A tyrosine in a loop of the target, right beside a phenylalanine, marks this site: residues from three helices of the starting binder gather around it. The target is a DUF3224 domain-containing protein from Candidatus Ornithospirochaeta, possibly just one domain of it, and the binder is a helical minibinder of 91 residues. All structures and outcomes here are computed, so they are plausible expectations that no measurement has confirmed.

Target sequence: MINSHVRADITTFYGDFPAGFDFTISDDGKIEGVYSFIGYEGSFYGSMTGEETFSVGGVVDSYVGSIEFSISGSYDGKIITGEGITANKGHFTVRGVPVGEL

Starting binder: SEEEHEAAVAEARGEFPAIIAARGERLANEVEKNPKVSRLTRRLRRKRRRLAELHRRAVREETVPEETIEEMRRLVREVAALIERIEERLQ

Structure prediction before any mutation:
């Protein structure tokens, strides 16, 4: 079981926005975590899909509705990179690094 | 180019402007009577209201002018920055 705290930038059509991800990776490759993004917080879940690759998804519950997202990419223990979409049209990329192990 | 414009229109009609505007409204309501952030909160309400209006127009109307898209890009950034500034002041 691996625990990590990641500080990331979410790159969108509108620019870069900070996000945080706190998660665990079980020995069987399952990923569970919580994100923070512009004041929204929530859970995300997924799995490693290869030695360094992953796929996760979650929901942003806003006052205008629940908006599903998914992110896939790679994590080598130092740098996370990924591409994501929301259910309808939003595209974004993710780039993050671990911060603090405590 | 026409391809870049079509992609920008799709983004302007997408969920992200609504997510940002909704977060801005929620925060403004939560801190409505806090004097530490009253000026920031008034700006946040104005900017998120304008953003929400432009987003509704982008979704409703057959065409979305480039000027509208550029204003929406600025507004999304401004609303997100105001949210961050308010949260920092209240910590």
């Amino acid at each position: 079981m691996i625990n990590s705290h990641v500080r990331a930038d979410i790159t969108t059509f509108y620019g870069d926005f900070p996000a945080g991800f706190d998660f665990t990776i079980s020995d069987d490759g399952k990923i569970e975590g919580v994100y923070s993004f512009i004041g929204y917080e929530g859970s995300f879940y997924g799995s490693m899909t290869g030695e360094e690759t992953f796929s996760v998804g979650g929901v942003v519950d806003s006052y205008v509705g629940s908006i599903e997202f998914s992110i896939s990419g790679s994590y080598d223990g130092k740098i996370i990179t990924g591409e994501g979409i929301t259910a309808n049209k939003g595209h974004f990329t993710v780039r993050g690094v671990p911060v603090g192990e405590l | 180019s026409e391809e870049e414009h079509e992609a920008a229109v799709a983004e302007a009609r997408g969920e992200f402007p609504a997510i940002i505007a909704a977060r801005g409204e929620r925060l403004a309501n939560e801190v409505e009577k806090n004097p530490k952030v009253s000026r920031l909160t008034r700006r946040l309400r104005r900017k998120r209201r304008r953003l929400a209006e432009l987003h509704r127009r982008a979704v409703r109307e057959e065409t979305v002018p480039e000027e509208t898209i550029e204003e929406m890009r600025r507004l999304v950034r401004e609303v997100a920055a105001l949210i961050e500034r308010i949260e920092e002041r209240l910590q």

At the outset, binder helices 1 and 4 flank target Phe13 and Tyr14, while helix 2 runs from that loop past target Phe37, Ile67 and Tyr40. Every edit is in the binder, and each variant is built on and compared with the incumbent, the best design so far.

Variant 1 is p.Phe16Trp, in helix 2, where the phenylalanine rests against target Thr12, Tyr14, Phe17 and Phe37. Predicted binding is essentially unchanged, and the starting design remains the incumbent. The tryptophan gives up target Phe17 and reaches target Ile10, Gly90 and Phe92. The larger ring seems to exchange one patch of packing for another without net benefit.

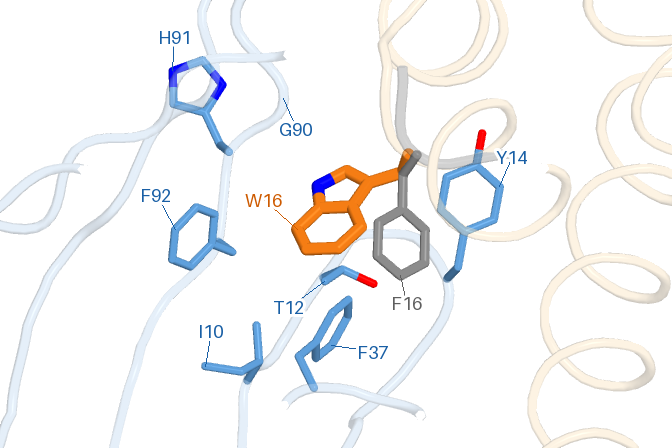
The p.Phe16Trp edit, with the old side chain in gray, the new one in orange, and target residues including Tyr14, Phe37 and Phe92 in blue. The close-ups each come from a single predicted structure, whose polar contacts are dashed; a bond that most other predictions lack is treated as absent in the text.

Variant 2 combines p.Phe16Trp with p.Gly14Ser, at a loop glycine just before helix 2 that has no lasting contact with the target. The modelled interface improves, and both edits enter the incumbent. Binder Ser14 grazes target Asn88, Lys89 and Gly90, while binder Trp16 now hydrogen-bonds to the backbone of target His91. Binder Glu11 also gains a hydrogen bond to that histidine. The serine is the only difference from variant 1 and, being less flexible than glycine, may steady the loop and position the indole. Whether it would help without the tryptophan is untested.

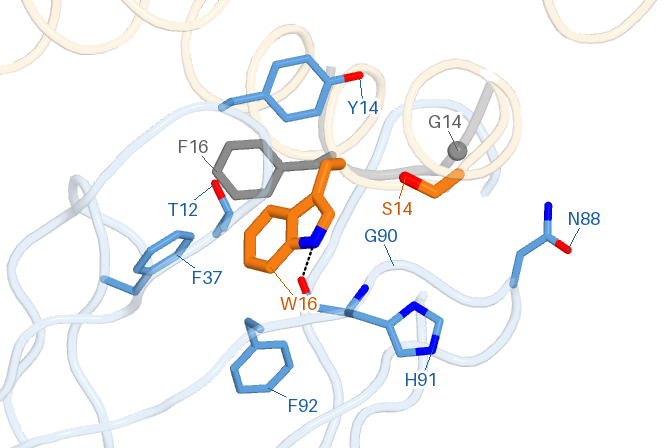
The p.Gly14Ser and p.Phe16Trp edits among target Tyr14, Phe37, Asn88, Gly90, His91 and Phe92.

Variant 3 is p.Glu15Asp, at the start of helix 2. The glutamate lies against target Ile67, Ala87 and Asn88, hydrogen-bonding to target Thr86 and to the backbone of target Ala87 and Asn88. The edit is predicted to improve binding and is carried forward. Aspartate keeps those hydrogen bonds and also packs against target Thr86, although binder Glu11 loses its bond to the backbone of target His91. A side chain shorter by one methylene probably holds the carboxylate against this loop at a smaller cost in flexibility.

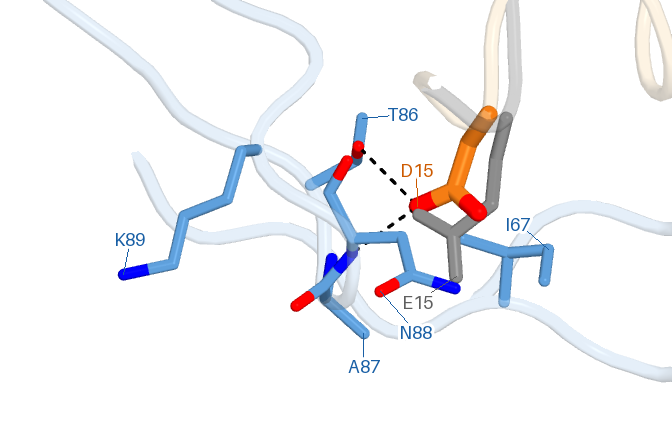
The p.Glu15Asp edit beside target Ile67, Thr86, Ala87 and Asn88.

Variant 4 pairs p.Ser14His with p.Ile83Tyr. The loop serine skims target Asn88 through Gly90, and the helix 4 isoleucine just reaches target Ile38. The calculation strongly disfavors the pair, which is dropped. Binder His14 packs against target Lys89 and hydrogen-bonds to its backbone, while binder Tyr83 finds no stable partner. Meanwhile, binder Ala8 leaves target Phe13, and binder Glu11 loses its hydrogen bonds to target Tyr14 and His91. The new contact may come at the price of displacing helix 1, though either edit could be responsible.

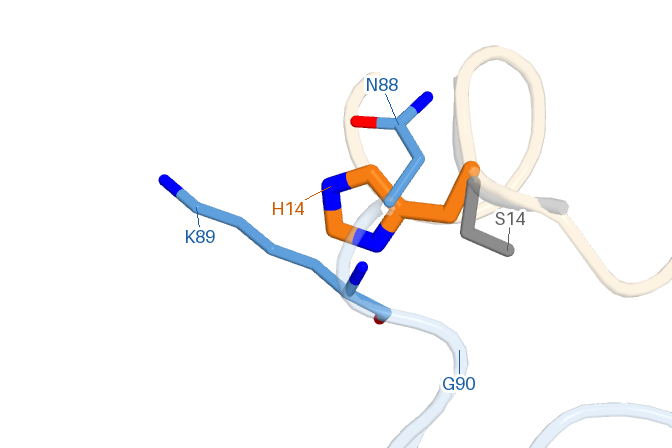
The p.Ser14His edit with target Asn88, Lys89 and Gly90.

Variant 5 is p.Asn29Lys, in a stretch of helix 2 that does not engage the target. It is level with the incumbent by the score and is not kept. The lysine also stays clear of the target, and a contact that appears between binder Arg56 and target Tyr63 brings no evident benefit.

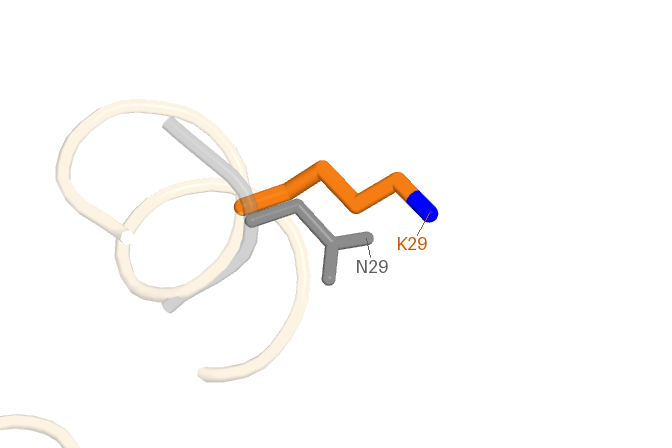
The p.Asn29Lys edit, with no target residue near enough to draw.

Variant 6 makes three edits in helix 2: p.Trp16Phe, p.Ala18Ser and p.Ile19Leu. The tryptophan sits among target Thr12, Tyr14, Phe37 and Gly90 through Phe92, the alanine touches target Tyr63, and the isoleucine meets target Tyr40 and Val60. The modelled interaction is about as strong as before, so the incumbent stays. Binder Phe16 trades target Gly90 through Phe92 for target Phe17, binder Ser18 makes only glancing contacts, and binder Leu19 adds target Ile67. Elsewhere, binder Ile20 gains packing with target Ile38, and binder Arg26 loses a salt bridge to target Asp61. Gains and losses may cancel, and in this combination the tryptophan is dispensable.

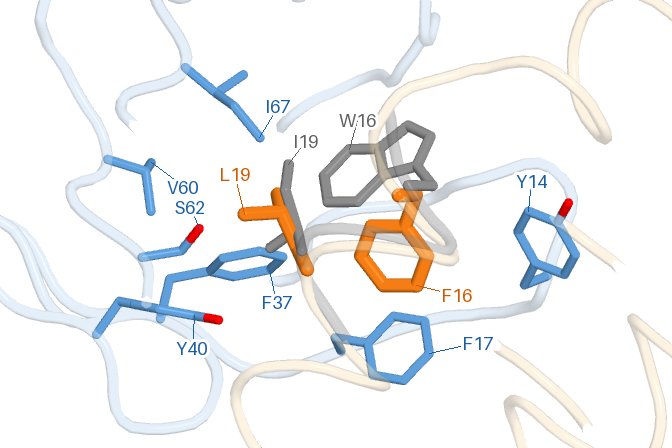
The p.Trp16Phe and p.Ile19Leu edits among target Tyr14, Phe17, Phe37, Tyr40, Val60 and Ile67.

Variant 7 is p.Asn34Asp, at a binder loop residue with no target partner. The calculation is indifferent, and the edit is left behind. The aspartate has no partner either, so its charge is probably too distant to matter.

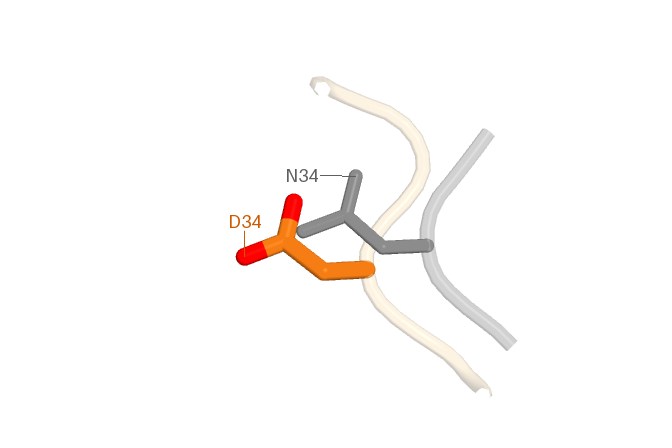
The p.Asn34Asp edit, with no target residue in drawing range.

Variant 8 is p.Ala12Leu, in helix 1, where the alanine lightly brushes target Tyr14. The modelled interface deteriorates, and alanine is retained. The leucine packs against target Phe13, but binder Ile69 in helix 4 loses its contact with that same ring. The added bulk likely intrudes on the way the two helices share it.

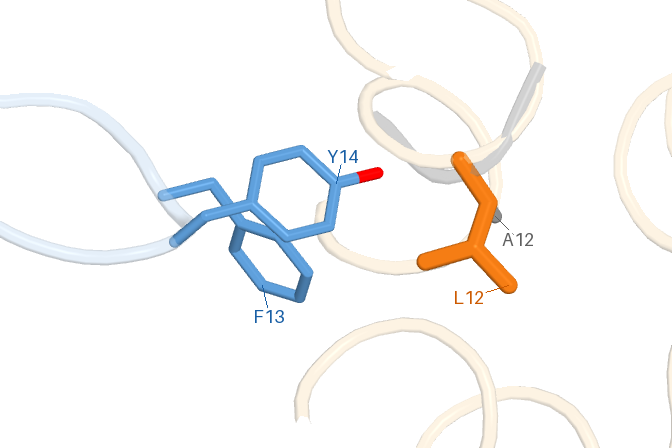
The p.Ala12Leu edit next to target Phe13 and Tyr14.

Variant 9 brings together p.Asp15Glu, p.Trp16Met and p.Ala52Val. The aspartate hydrogen-bonds to target Thr86 through Asn88, the tryptophan spans target Tyr14, Phe37 and Phe92, and the helix 3 alanine touches target Tyr63. The set is predicted to impair binding and is discarded. Binder Glu15 lacks the backbone bond to target Ala87, binder Met16 does not engage target Gly90 through Phe92, and binder Val52 still meets target Tyr63. Undoing variant 3 plausibly explains part of the decline, and replacing a rigid ring with a flexible chain may add to it.

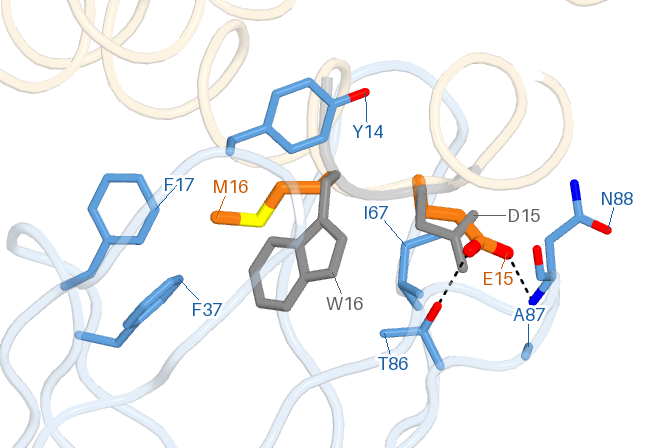
The p.Asp15Glu and p.Trp16Met edits with target Tyr14, Phe37, Ile67, Thr86 and Asn88.

Variant 10 consists of p.Trp16Asn, p.Ala52Leu and p.Val76Trp. The tryptophan and alanine start with the contacts just described, and the helix 4 valine leans on target Tyr14. The variant is far inferior by the score and is set aside. The model cannot place this binder reliably, so there are no new contacts to interpret. A small polar residue may be a poor match for the aromatic surroundings of position 16, or the two enlarged side chains may crowd the interface.

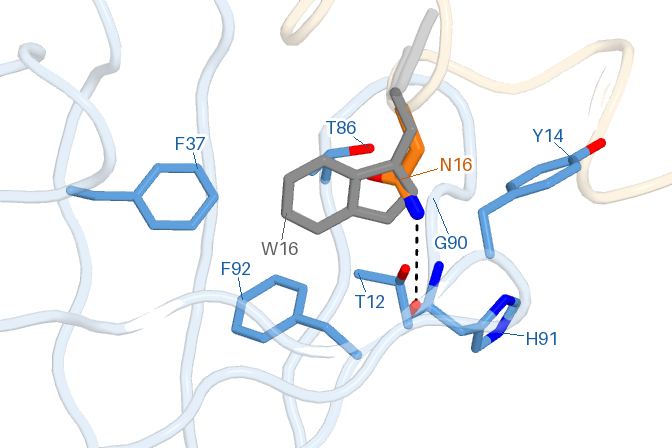
The p.Trp16Asn edit with target Thr12, Tyr14, Phe37, His91 and Phe92.

Variant 11 carries p.Asp15Phe, p.Ile20Thr and p.Ile83Glu. The aspartate bonds to target Thr86 through Asn88; both isoleucines graze target Ile38, and binder Ile20 also grazes target Phe17. The modelled interaction gets much weaker, and the incumbent stands. No trustworthy arrangement of the complex emerges. A phenyl ring cannot supply the carboxylate's hydrogen bonds, and the other edits put polar groups near hydrophobic target residues, so all three could contribute.

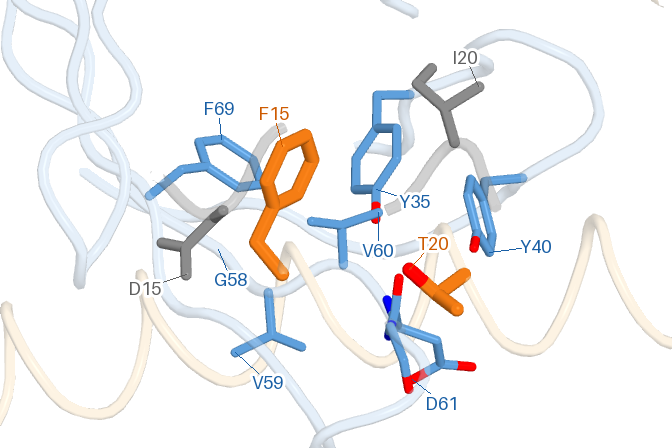
The p.Asp15Phe and p.Ile20Thr edits laid onto the earlier design's pose, with target residues including Tyr35, Tyr40, Val60 and Phe69.

Variant 12 joins p.Ala12Trp to p.Arg23Pro. The alanine is at the fringe of target Tyr14. The helix 2 arginine lies along target Ile38 through Tyr40, hydrogen-bonding to the backbone of the former and, through its own backbone, to the latter. The modelled interface deteriorates sharply, and neither edit is kept. Binder Pro23 retains only target Gly39. Binder Trp12 meets target Tyr14, but binder Ala8 and Ile69 both lose target Phe13. Proline probably distorts helix 2, while bulk at position 12 may again disturb the neighboring packing.

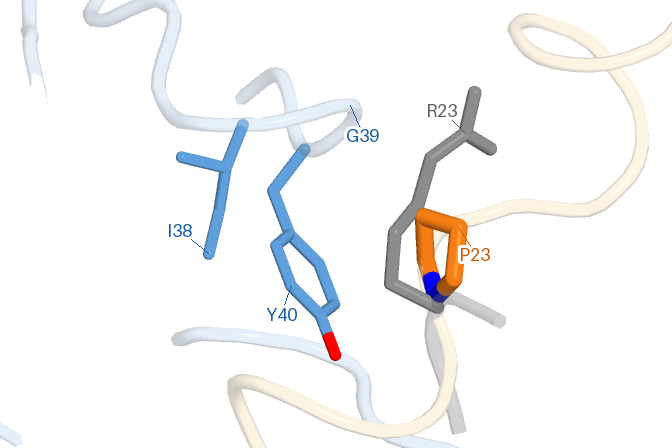
The p.Arg23Pro edit alongside target Ile38, Gly39 and Tyr40.

Variant 13 is p.Glu6Ala, at a helix 1 position outside the interface. Predicted binding holds steady, and the glutamate stays. The alanine likewise makes no contact, which suggests that this side chain has little role in recognition.

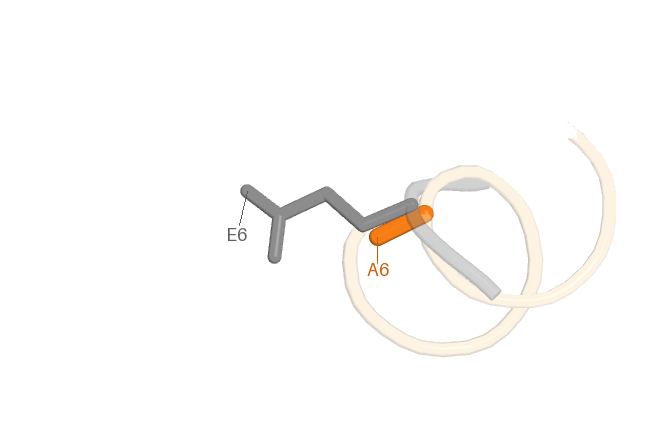
The p.Glu6Ala edit, with no target residue close enough to show.

Variant 14 is p.Glu11Gln, in helix 1. The glutamate rests on target Phe13 and hydrogen-bonds to target His91 and, through its own backbone, to target Tyr14. The calculation has no real preference, so the incumbent is unchanged. Glutamine preserves the contacts with target Phe13 and Tyr14, packs against target His91, and bonds to the backbone of target Lys89 and His91. A neutral polar group of similar reach apparently serves as well as the charge.

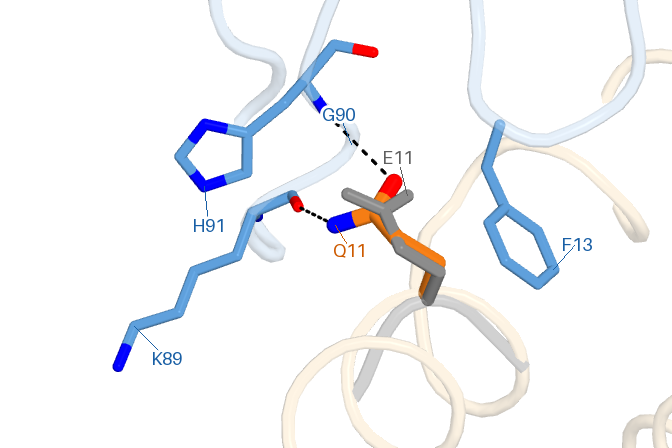
The p.Glu11Gln edit among target Phe13, Lys89, Gly90 and His91.

Variant 15 comprises p.His5Asn in helix 1, p.Pro35Arg in a loop and p.Val59Glu in helix 3. None of the old residues has a persistent target contact. The modelled interaction gets stronger, and all three edits join the incumbent. Of the new residues, only binder Glu59 approaches the target, brushing its Asn88. Elsewhere, the backbone of binder Arg13 bonds to target Asn88, binder Glu11 regains the backbone of target His91, and binder Ile19 shifts from target Val60 to target Ile67. Binder Ala18 and Ala21 release target Tyr63. The edited residues' own contacts do not explain the gain; a small repositioning is possible, but no single edit can be credited.

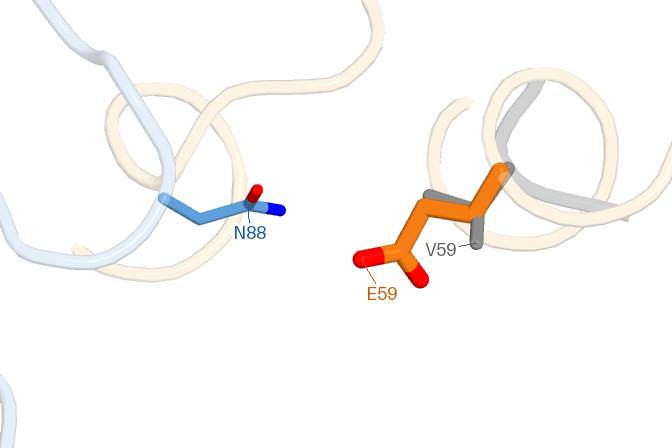
The p.Val59Glu edit near target Asn88.

Variant 16 groups p.Pro17Glu, p.Arg73Glu and p.Arg77Ser. The helix 2 proline sits against target Tyr14. In helix 4, binder Arg73 covers target Phe13 and Tyr14 and bonds to the backbone of the former, while binder Arg77 bonds to the backbone of the latter. The combination is predicted to impair binding severely and is rejected. The model finds no dependable placement for the binder. Arginine can donate hydrogen bonds to backbone carbonyls and glutamate's side chain cannot, so a lost hold on this target loop is a reasonable inference.

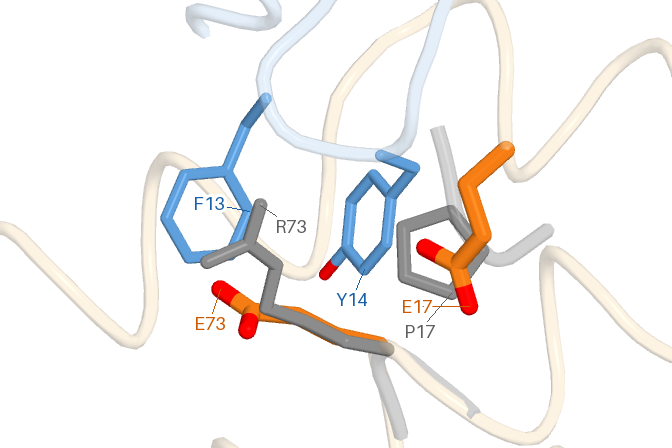
The p.Pro17Glu and p.Arg73Glu edits laid onto the earlier design's pose, with target Phe13 and Tyr14.

Variant 17 couples p.Ile19Leu with p.Arg77Ser. The isoleucine contacts target Tyr40 and Ile67, and the arginine bonds to the backbone of target Tyr14. The variant is comparable by the score and is not adopted. Binder Leu19 keeps the old contacts and adds target Val60, while binder Ser77 no longer engages the target. Unless the leucine masks a loss, the arginine's bond is expendable, which points toward positions 17 and 73, or the combination of edits, as the trouble in variant 16.

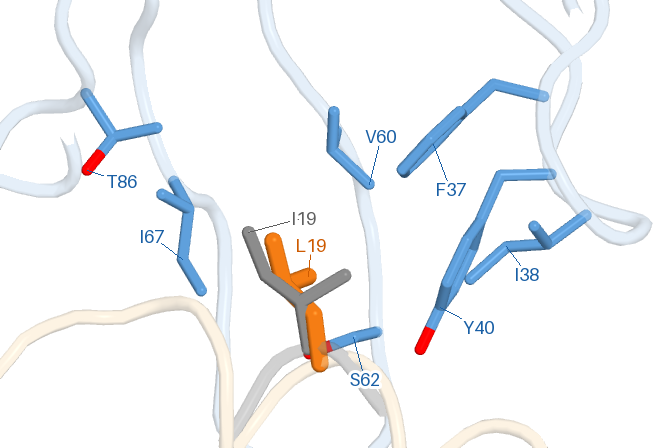
The p.Ile19Leu edit among target Phe37, Tyr40, Val60 and Ile67.

The best design overall is variant 15, far superior to the start by the score and with a confidently predicted interface. It carries p.His5Asn, p.Gly14Ser, p.Glu15Asp, p.Phe16Trp, p.Pro35Arg and p.Val59Glu.

Final binder: SEEENEAAVAEARSDWPAIIAARGERLANEVEKNRKVSRLTRRLRRKRRRLAELHRRAEREETVPEETIEEMRRLVREVAALIERIEERLQ

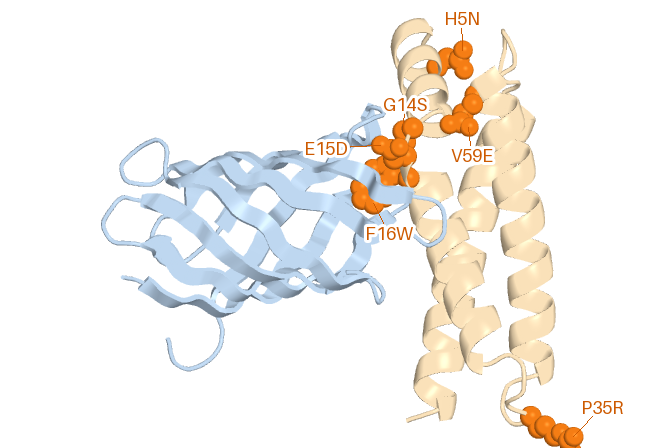
The whole final complex, with the target in pale blue, the binder in pale orange, and side chains that differ from the start as orange spheres.

Against this target, the predictions favor a binder anchored at the start of helix 2. Binder position 15 does best with a short carboxylate facing target Thr86 through Asn88. Position 16 suits an aromatic ring against target Thr12, Tyr14 and Phe37: tryptophan is favored together with serine at 14, though phenylalanine can serve. Further along, isoleucine or leucine at 19 and arginine at 23 cover the surface around target Tyr40. Target Phe13 and Tyr14 are enclosed by binder Ala8, Pro17, Ile69, Arg73 and Val76, with glutamate or glutamine at 11. Binder positions 6, 29, 34 and probably 77 tolerate the substitutions tried.

The predictions disfavor bulk at binder position 12. With less certainty, because the edits come in groups, they also disfavor histidine at 14, phenylalanine at 15, a nonaromatic residue at 16, proline at 23, and acidic residues at 17 and 73. A new contact is not expected to help when it displaces the packing already in place around target Phe13 and Tyr14.